# Mutations in an antibody Fv designed against a Fido domain-containing protein

The target was a Fido domain-containing protein from Actinomycetes.

Target sequence: MLTDFFVRDLHRRLYGDIWAWAGKYRQRELNIGIAPEKIAAELRTSLETMLYRFEHTSDWSPRQFGVAVHAETVRIHPFTDGNGRTTRLLANLIFLAAQDGDQLQEYDWDMDKPSYISLLRAYDRDRDPTGLAAFIGIKSFGI

Starting Fv, numbered sequentially along each chain: VH: QVQLVQSGAEVKKPGASVKVSCKAFGYDITRYRLHWVRQAPGQGLEWVGWIKNFGDLTNYAQKFQGRVTMTRDTSISTAYMELSRLRSDDTAVYYCARGLSHYGAMDIWGQGTMVTVSS VL: DIQMTQSPSSVSASVGDRVTIACRASESIRNHLNWYQQRPGKAPQLLIYAASTLQSGVPSRFSGSGSGTDFTLTINSLQPEDFATYYCQQGRIRPLTFGGGTKLEIK

Here is the predicted structure of the unmutated complex.
């Protein structure tokens, strides 16, 4: 589930009817994100590391895990456009698959953008999703 | 009422296999981890492994690797632990326990299944 | 593997006493320390998780503290039903590991 192929496939499913380049990593330097030549390796390594950490430790709740995946993919910024919707969908899918309990929940992305950006920058410094996960709300699945 | 109900006691000879069942009531077994923990007579608790609600992954303590298989049948809300090539020091009570992914706590335990291995 | 060292291995105390049980991890487990009560002939029951959070239904006379490597379970004003063996367990890194247990006997 959590692979670089899956991330590209999500972008392709969201934007394949709109952009011929949907599902392809950007090749241009942007104001945000990592260098284009590093995207493929970094995304693969980061997704593998986060999945390993979630599977082999109890450091993250499912809520924190989905937010960590979101924040890391935002940091990498793998596509020319459509990163926001793709990374939010990715986080919701991870949270739905990983969460414990009988009542399904999803993230509520209706939030104050300046605070969100500040918390993303905090994540970039220490790779701790705790603050961002507490800030991003949750709601019943399908609302 | 949330509970885990395990299969009955087993007596086995060395070299045999045992398959212990753990049936969940009052909750969806696909939504939680399930641990197996054993306790030899008069001894402490020893973690055997788990089966996860994410990716259907199994993880076994190294000493059981190659001898234990953990599975589940979601259609009957039942998990299984099979331990092969039994030896006398496998004599123990085997517990299934529901767990959460955060903190690694086990909040609901089955009643235990005594497995006795004797020649 | 993370070694969990519990002390004492047994303790005798009277109803109304305060008892403390120590648990030490061989390396940091942050606050991923859980406590269980096991009465004779019964399955363990979760008492405290995340070092200090009481499981639902657990009396307030039980408390937990600590972080990193050193943890303590405290039972205030012992009751007759507290006769049991207590186990600590680290839940941070597999294999999950338990302390050796502390048998609490009520005089």
């Amino acid at each position: 589930m959590l692979t670089d192929f899956f991330v590209r496939d999500l972008h392709r499913r969201l934007y394949g009817d709109i952009w011929a380049w949907a599902g392809k990593y950007r090749q241009r330097e942007l104001n945000i994100g990592i260098a284009p030549e590093k995207i493929a390796a970094e995304l693969r390594t980061s997704l593998e590391t986060m999945l390993y950490r979630f599977e082999h430790t109890s450091d993250w709740s499912p809520r924190q895990f989905g937010v960590a995946v979101h924040a890391e993919t935002v940091r990498i910024h793998p596509f020319t456009d459509g990163n926001g919707r793709t990374t939010r969908l990715l986080a919701n899918l991870i949270f739905l698959a990983a969460q414990d309990g009988d009542q399904l929940q999803e993230y509520d992305w209706d939030m104050d953008k300046p605070s969100y950006i500040s918390l993303l920058r905090a994540y970039d410094r220490d790779r701790d999703p705790t603050g961002l996960a507490a800030f991003i709300g949750i709601k019943s699945f399908g609302i | 009422q949330v509970q885990l109900v395990q299969s009955g006691a087993e007596v086995k000879k060395p070299g045999a296999s045992v398959k212990v069942s753990c049936k969940a009531f009052g909750y969806d077994i696909t939504r939680y981890r399930l641990h197996w923990v054993r306790q030899a007579p008069g001894q402490g608790l020893e973690w055997v492994g788990w089966i996860k609600n994410f990716g259907d992954l199994t993880n076994y303590a190294q000493k059981f690797q190659g001898r234990v298989t953990m599975t589940r049948d979601t259609s009957i809300s039942t998990a299984y632990m099979e331990l092969s090539r039994l030896r006398s020091d496998d004599t123990a009570v085997y517990y299934c326990a529901r767990g959460l992914s955060h903190y690694g706590a086990m909040d609901i335990w089955g009643q235990g299944t005594m497995v006795t291995v004797s020649s | 593997d993370i070694q969990m060292t519990q002390s004492p291995s047994s303790v005798s105390a009277s109803v109304g006493d305060r008892v403390t049980i120590a648990c030490r991890a061989s390396e940091s487990i942050r606050n991923h320390l859980n406590w269980y009560q096991q009465r004779p002939g019964k399955a363990p029951q979760l008492l405290i998780y995340a070092a200090s959070t009481l499981q639902s239904g657990v009396p307030s006379r039980f408390s937990g503290s600590g972080s990193g490597t050193d943890f303590t379970l405290t039972i205030n004003s012992l009751q007759p039903e507290d006769f049991a063996t207590y186990y600590c367990q680290q839940g941070r890194i597999r294999p999950l590991t338990f302390g050796g247990g502390t048998k609490l006997e009520i005089k």

All structures and effects reported here were computed predictions, not measurements.

(1) The mutant with R to N at heavy position 31 was predicted to bind far less tightly than the starting design, which remained the current lead. In CDR-H1, the arginine had hydrogen-bonded to the backbone of target Q99 and G101 and lain against target L104. The shorter asparagine may have lacked that reach, but the mutant could not be placed reliably on the target.

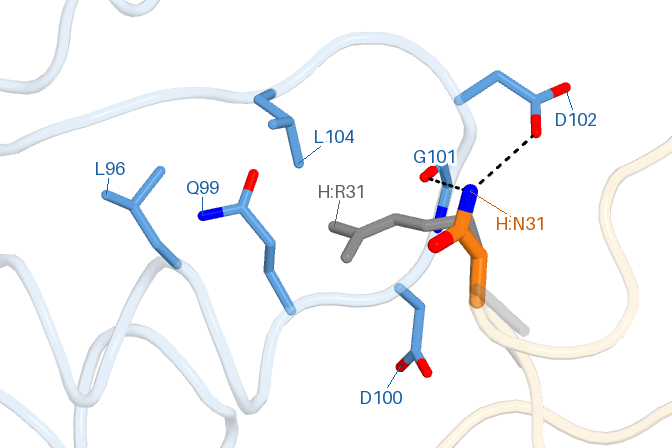
Heavy R to N at position 31 near target Q99, G101 and L104, with the old side chain gray, the new one orange and target residues blue. The close-ups each come from a single predicted structure, whose polar contacts are dashed; the text goes by what most predictions agree on, which may be fewer bonds.

(2) With L to Y at heavy position 100, G to Y at heavy 104, H to Q at light 32 and G to L at light 91, predicted binding ended up far worse. Heavy L100 had touched target D100, while light H32 and G91 had hydrogen-bonded to target S58. Crowding around that serine was plausible, although no dependable structure emerged and no single mutation could be blamed.

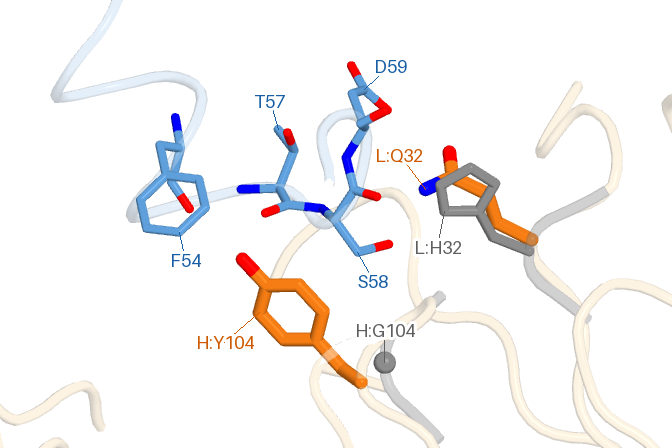
Light H to Q at position 32 and heavy G to Y at 104, overlaid on the earlier pose near target T57, S58 and D59.

(3) S to N at heavy position 101 was computed to be affinity-reducing. This CDR-H3 serine had hydrogen-bonded to target D100 through both side chain and backbone, and rested against target F54 and P62. The asparagine's contacts were unresolved.

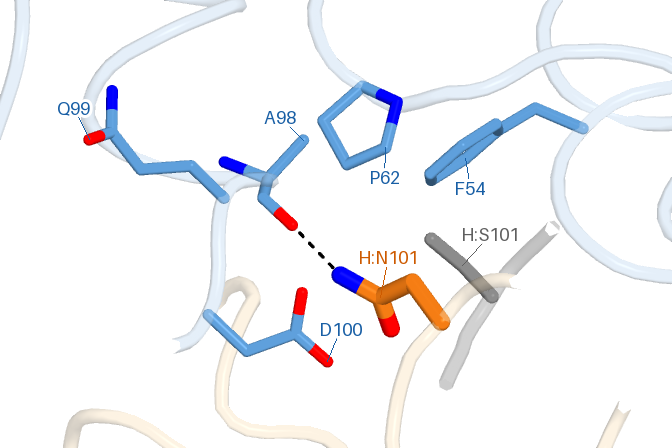
Heavy S to N at position 101, with target F54, P62 and D100.

(4) Predicted binding after H to Y at heavy position 102 was reduced. The histidine had lain against target W60 and S61. With the mutant's placement uncertain, the contacts offered no explanation.

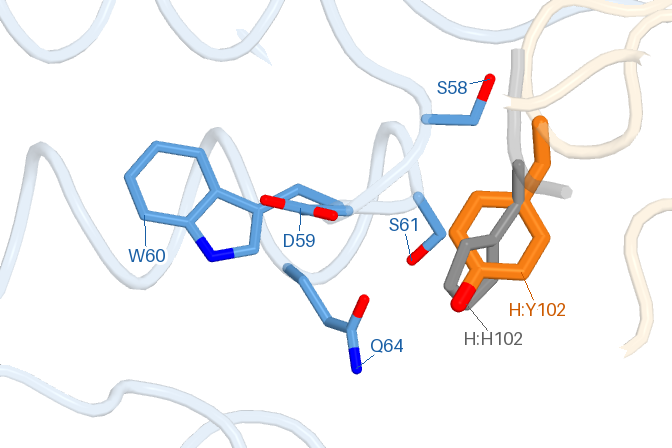
Heavy H to Y at position 102, beside target W60 and S61.

(5) The mutant carrying G to V at heavy position 104 was expected to bind less tightly than the current lead. The glycine had only grazed target S58. A β-branched residue may have strained CDR-H3, though no trustworthy complex was available to show this.

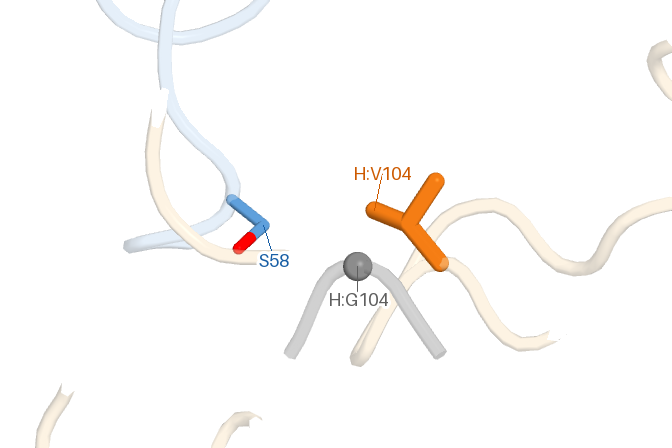
Heavy G to V at position 104, beside target S58.

(6) As for the heavy-chain combination of R to N at position 31, N to I at 53, F to I at 54 and H to Y at 102, modelled binding was far worse. Heavy N53 had hydrogen-bonded to the backbone of target Q99, and heavy F54 had occupied a hydrophobic patch of target L51, F54, F65, A97 and A98. The new contacts were undetermined, and since the mutations at 31 and 102 had each been unfavorable alone, the isoleucines could not be judged.

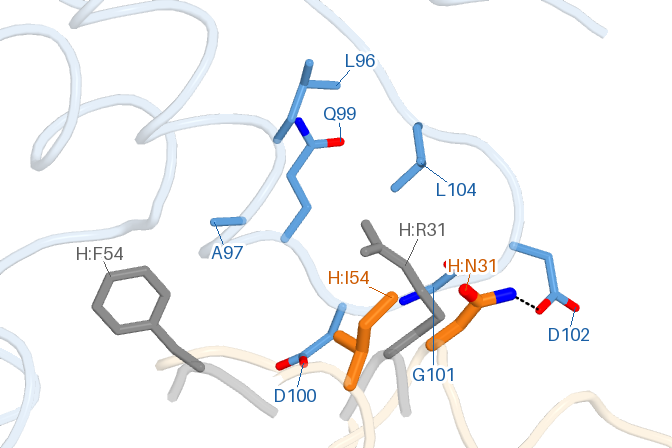
Heavy R to N at position 31 and F to I at 54, with target A97, Q99 and G101.

(7) Together, G to S at position 26, R to Y at 31, L to P at 57 and L to F at 100, all heavy, were predicted to be strongly affinity-reducing. Heavy G26 had made no stable contact, whereas heavy R31, L57 and L100 had met target G101, E55 and D100, respectively. Lost arginine hydrogen bonds or a proline-distorted CDR-H2 might have contributed, but no binding mode was established.

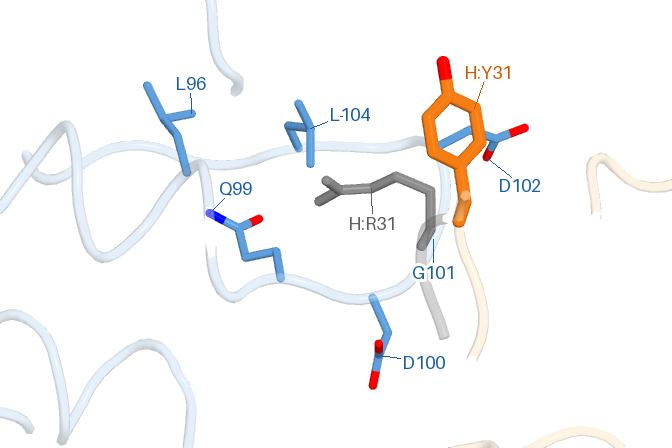
Heavy R to Y at position 31, with target Q99, G101 and L104.

(8) After Y to K at heavy position 32, computed binding fell sharply. The tyrosine had covered target G101, and a flexible, charged lysine was probably a poor substitute for a ring against exposed backbone. The mutant's own arrangement remained uncertain.

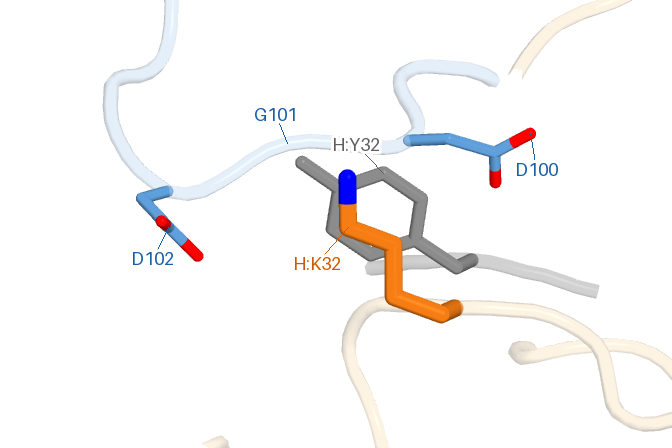
Heavy Y to K at position 32, near target D100, G101 and D102.

(9) The mutant with R to M at light position 94 was predicted to bind far more tightly, and became the current lead. In CDR-L3, the arginine had touched target H56 and hydrogen-bonded to it. Methionine kept the packing and formed a backbone-to-backbone hydrogen bond instead. Elsewhere, heavy N59 gained a hydrogen bond to target H56, and heavy F54 reached target M1. A flexible nonpolar side chain may have let the loop settle better against the histidine.

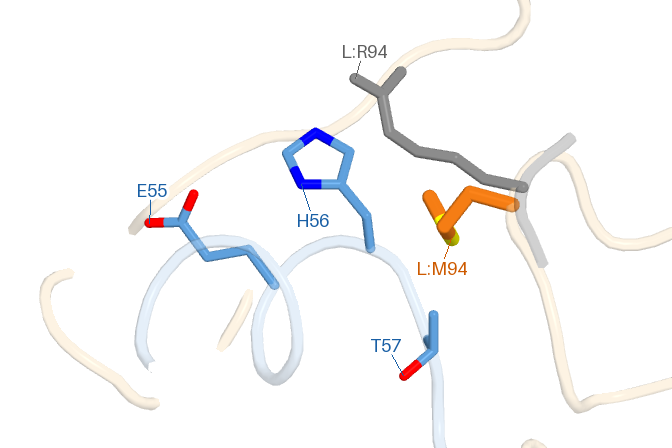
Light R to M at position 94, with target E55, H56 and T57.

(10) With Y to Q at position 32, F to Y at 54, L to Y at 100 and H to F at 102, all heavy, expected binding ended up far worse. The mutations removed a ring from beside target D100 and G101, added a hydroxyl at the hydrophobic patch, and eliminated the side chain hydrogen-bonded to the backbone of target S58. Any of these could have mattered, as no reliable complex was obtained.

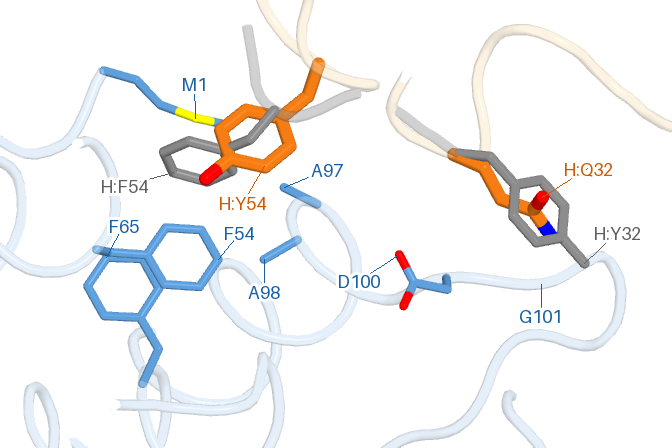
Heavy F to Y at position 54 and Y to Q at 32, overlaid on the earlier pose near target F54, A97 and G101.

(11) The set of Y to W at heavy position 32, S to Y at heavy 101, H to T at light 32 and M to E at light 94 was computed to be strongly affinity-reducing. Heavy W32 preserved the earlier packing, and heavy Y101 lay against target F54 and P62 but lost the hydrogen bonds to target D100. Light T32 disengaged from target S58, and light E94 touched target H56 without the backbone bond. The combined loss of polar anchors probably accounted for the decline.

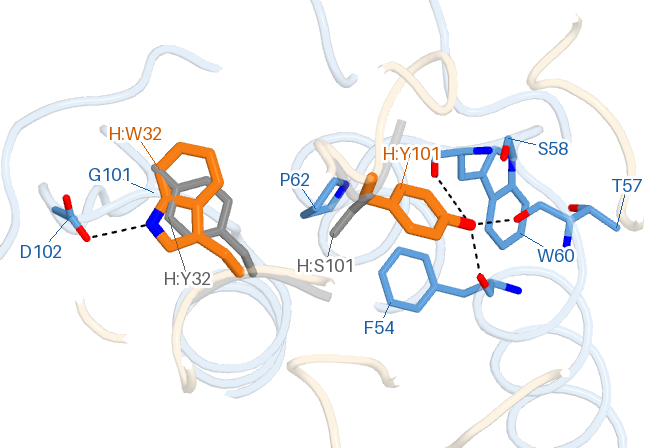
Heavy S to Y at position 101 and Y to W at 32, with target F54, P62 and G101.

(12) Predicted binding after R to N at heavy position 31, now alongside light M94, was reduced. Asparagine still touched and hydrogen-bonded to target G101, but lost the arginine's bonds to the backbone of target L96 and Q99, consistent with its shorter reach. The backbone-to-backbone bond with target G101 also disappeared.

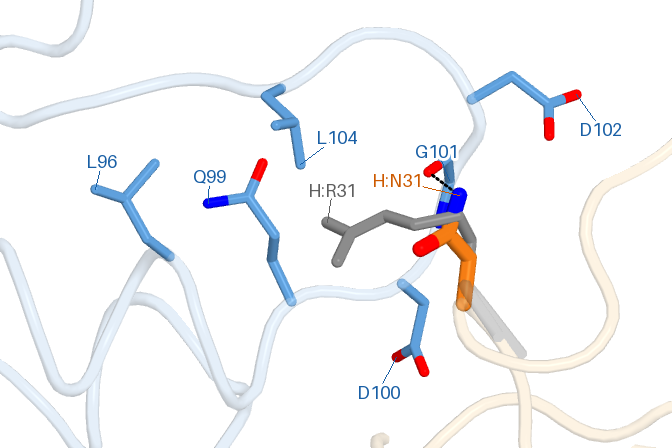
Heavy R to N at position 31, with target L96, Q99 and G101.

(13) The mutant bearing I to Y at light position 93 was modelled as binding less tightly than the current lead. Isoleucine had only brushed target H56 and T57, whereas tyrosine settled against T57, and CDR-H1 gained hydrogen bonds to target D102 and Q103. However, heavy K52 lost its bond to the backbone of target F54 and heavy S101 left target P62, which may have outweighed those gains.

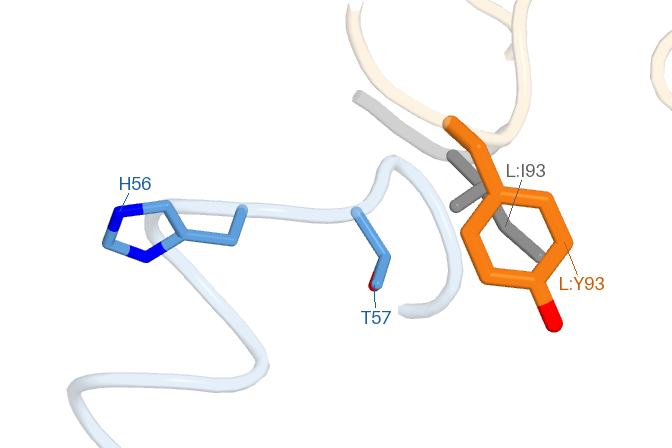
Light I to Y at position 93, beside target H56 and T57.

(14) As for S to R at heavy position 101, the Fv was predicted to bind worse. Arginine reached the backbone of target F54 but gave up the side-chain hydrogen bond to target D100. Although heavy K52 gained a salt bridge with target E55, heavy F54 withdrew from target L51 and F54, suggesting that the long side chain disturbed nearby hydrophobic packing.

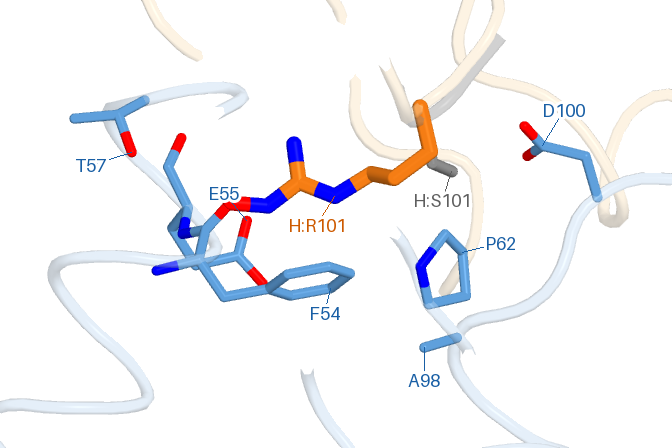
Heavy S to R at position 101, with target F54, P62 and D100.

(15) G to L at heavy position 55 was computed to be affinity-enhancing and was carried forward. The CDR-H2 glycine had made no lasting contact, whereas leucine took over the packing against target M1 from heavy F54. The backbone of heavy D28 bonded to target D102, and heavy N59 switched from target H56 to the backbone of target E55. Added nonpolar coverage of the target's N-terminus plausibly explained the gain.

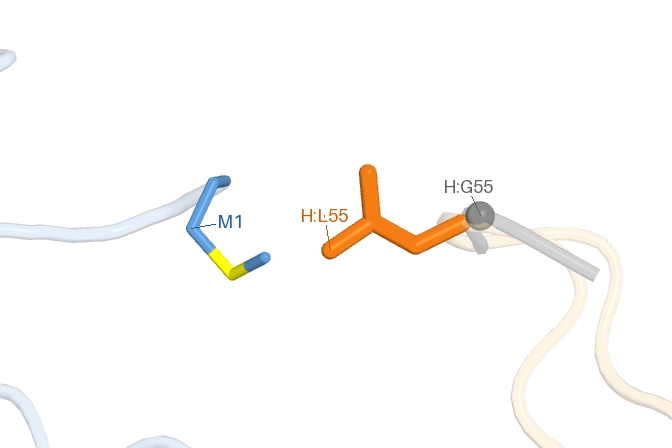
Heavy G to L at position 55, beside target M1.

(16) After L to A at heavy position 57, with N to D at light 31, G to S at light 91 and M to Q at light 94, predicted binding was greatly reduced. Alanine scarcely reached target E55, against which leucine had packed. Light D31 made no persistent contact, light S91 kept the backbone bond to target S58, and light Q94 held target H56 while adding a bond to the backbone of target E55. Reduced hydrophobic packing was a possible cause, but no mutation was isolated.

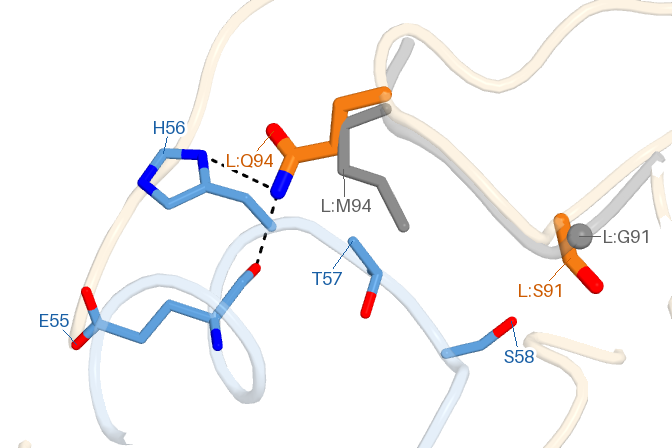
Light M to Q at position 94 and G to S at 91, with target E55, H56 and S58.

(17) The mutant combining R to N at position 31, S to N at 101, H to Y at 102 and G to H at 104, all heavy, was predicted to bind more tightly than the current lead, and replaced it. Heavy N31 kept only the backbone bond with target G101, while heavy N101 and H104 merely skimmed target D100 and S58, respectively. Heavy Y102 lost the bond to target S58 but extended its packing from target W60 and S61 to P62. Heavy Y32 gained a hydrogen bond to target D102, as did the backbone of heavy R33 to target D100. The first three mutations had each been unfavorable alone in earlier leads, so a joint rearrangement or the changed background may have been responsible.

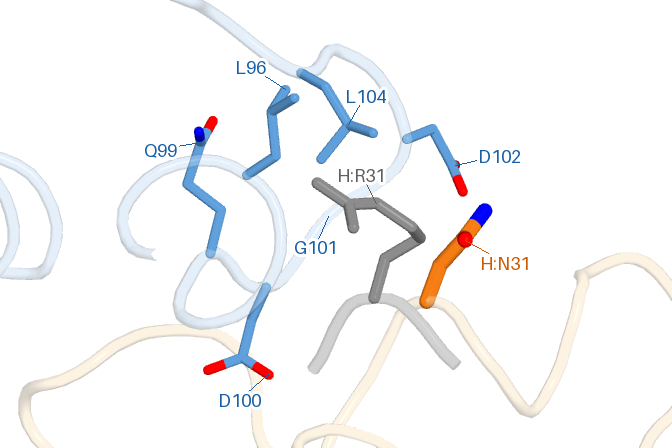
Heavy R to N at position 31, near target D100, G101 and D102.

The best design overall was mutant 17, predicted to bind far better than the start. It carried light M94 together with heavy N31, L55, N101, Y102 and H104.

Final sequence: VH: QVQLVQSGAEVKKPGASVKVSCKAFGYDITNYRLHWVRQAPGQGLEWVGWIKNFLDLTNYAQKFQGRVTMTRDTSISTAYMELSRLRSDDTAVYYCARGLNYYHAMDIWGQGTMVTVSS VL: DIQMTQSPSSVSASVGDRVTIACRASESIRNHLNWYQQRPGKAPQLLIYAASTLQSGVPSRFSGSGSGTDFTLTINSLQPEDFATYYCQQGRIMPLTFGGGTKLEIK

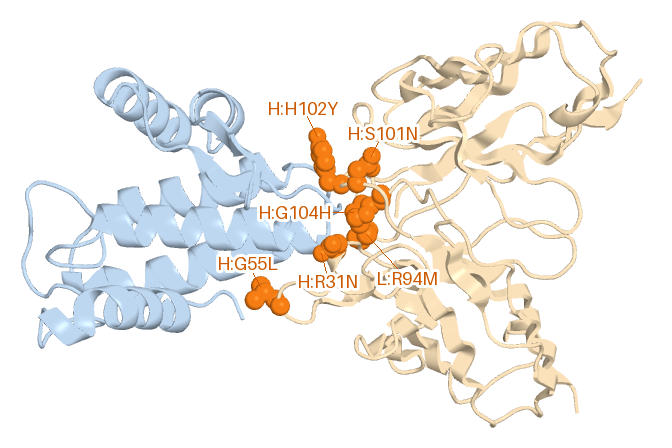
The whole final complex, with the target pale blue, the binder pale orange and side chains differing from the start as orange spheres.

The predictions favored a binder that held two target loops through polar contacts and covered the neighboring nonpolar surface. At target H56 to D59, they favored methionine at light 94, histidine at light 32, backbone hydrogen bonds from light 91, 92 and 94, and arginines at light 30 and 92 to pair with target D59. At target D100 to D102, the interface rested on the backbone of heavy 31, tyrosine at heavy 32 and positive charges at heavy 33 and 52. Hydrophobic residues at heavy 54, 55 and 57 covered target M1, L2, L51, F54 and A97, while a ring at heavy 102 lay along target W60 to P62.

The predictions disfavored lysine at heavy 32, arginine at heavy 101, valine at heavy 104 and tyrosine at light 93, along with combinations that put polar residues at light 94. Asparagine at heavy 31 or 101 and tyrosine at heavy 102 were favored only as a set with heavy H104, in a lead already carrying heavy L55 and light M94.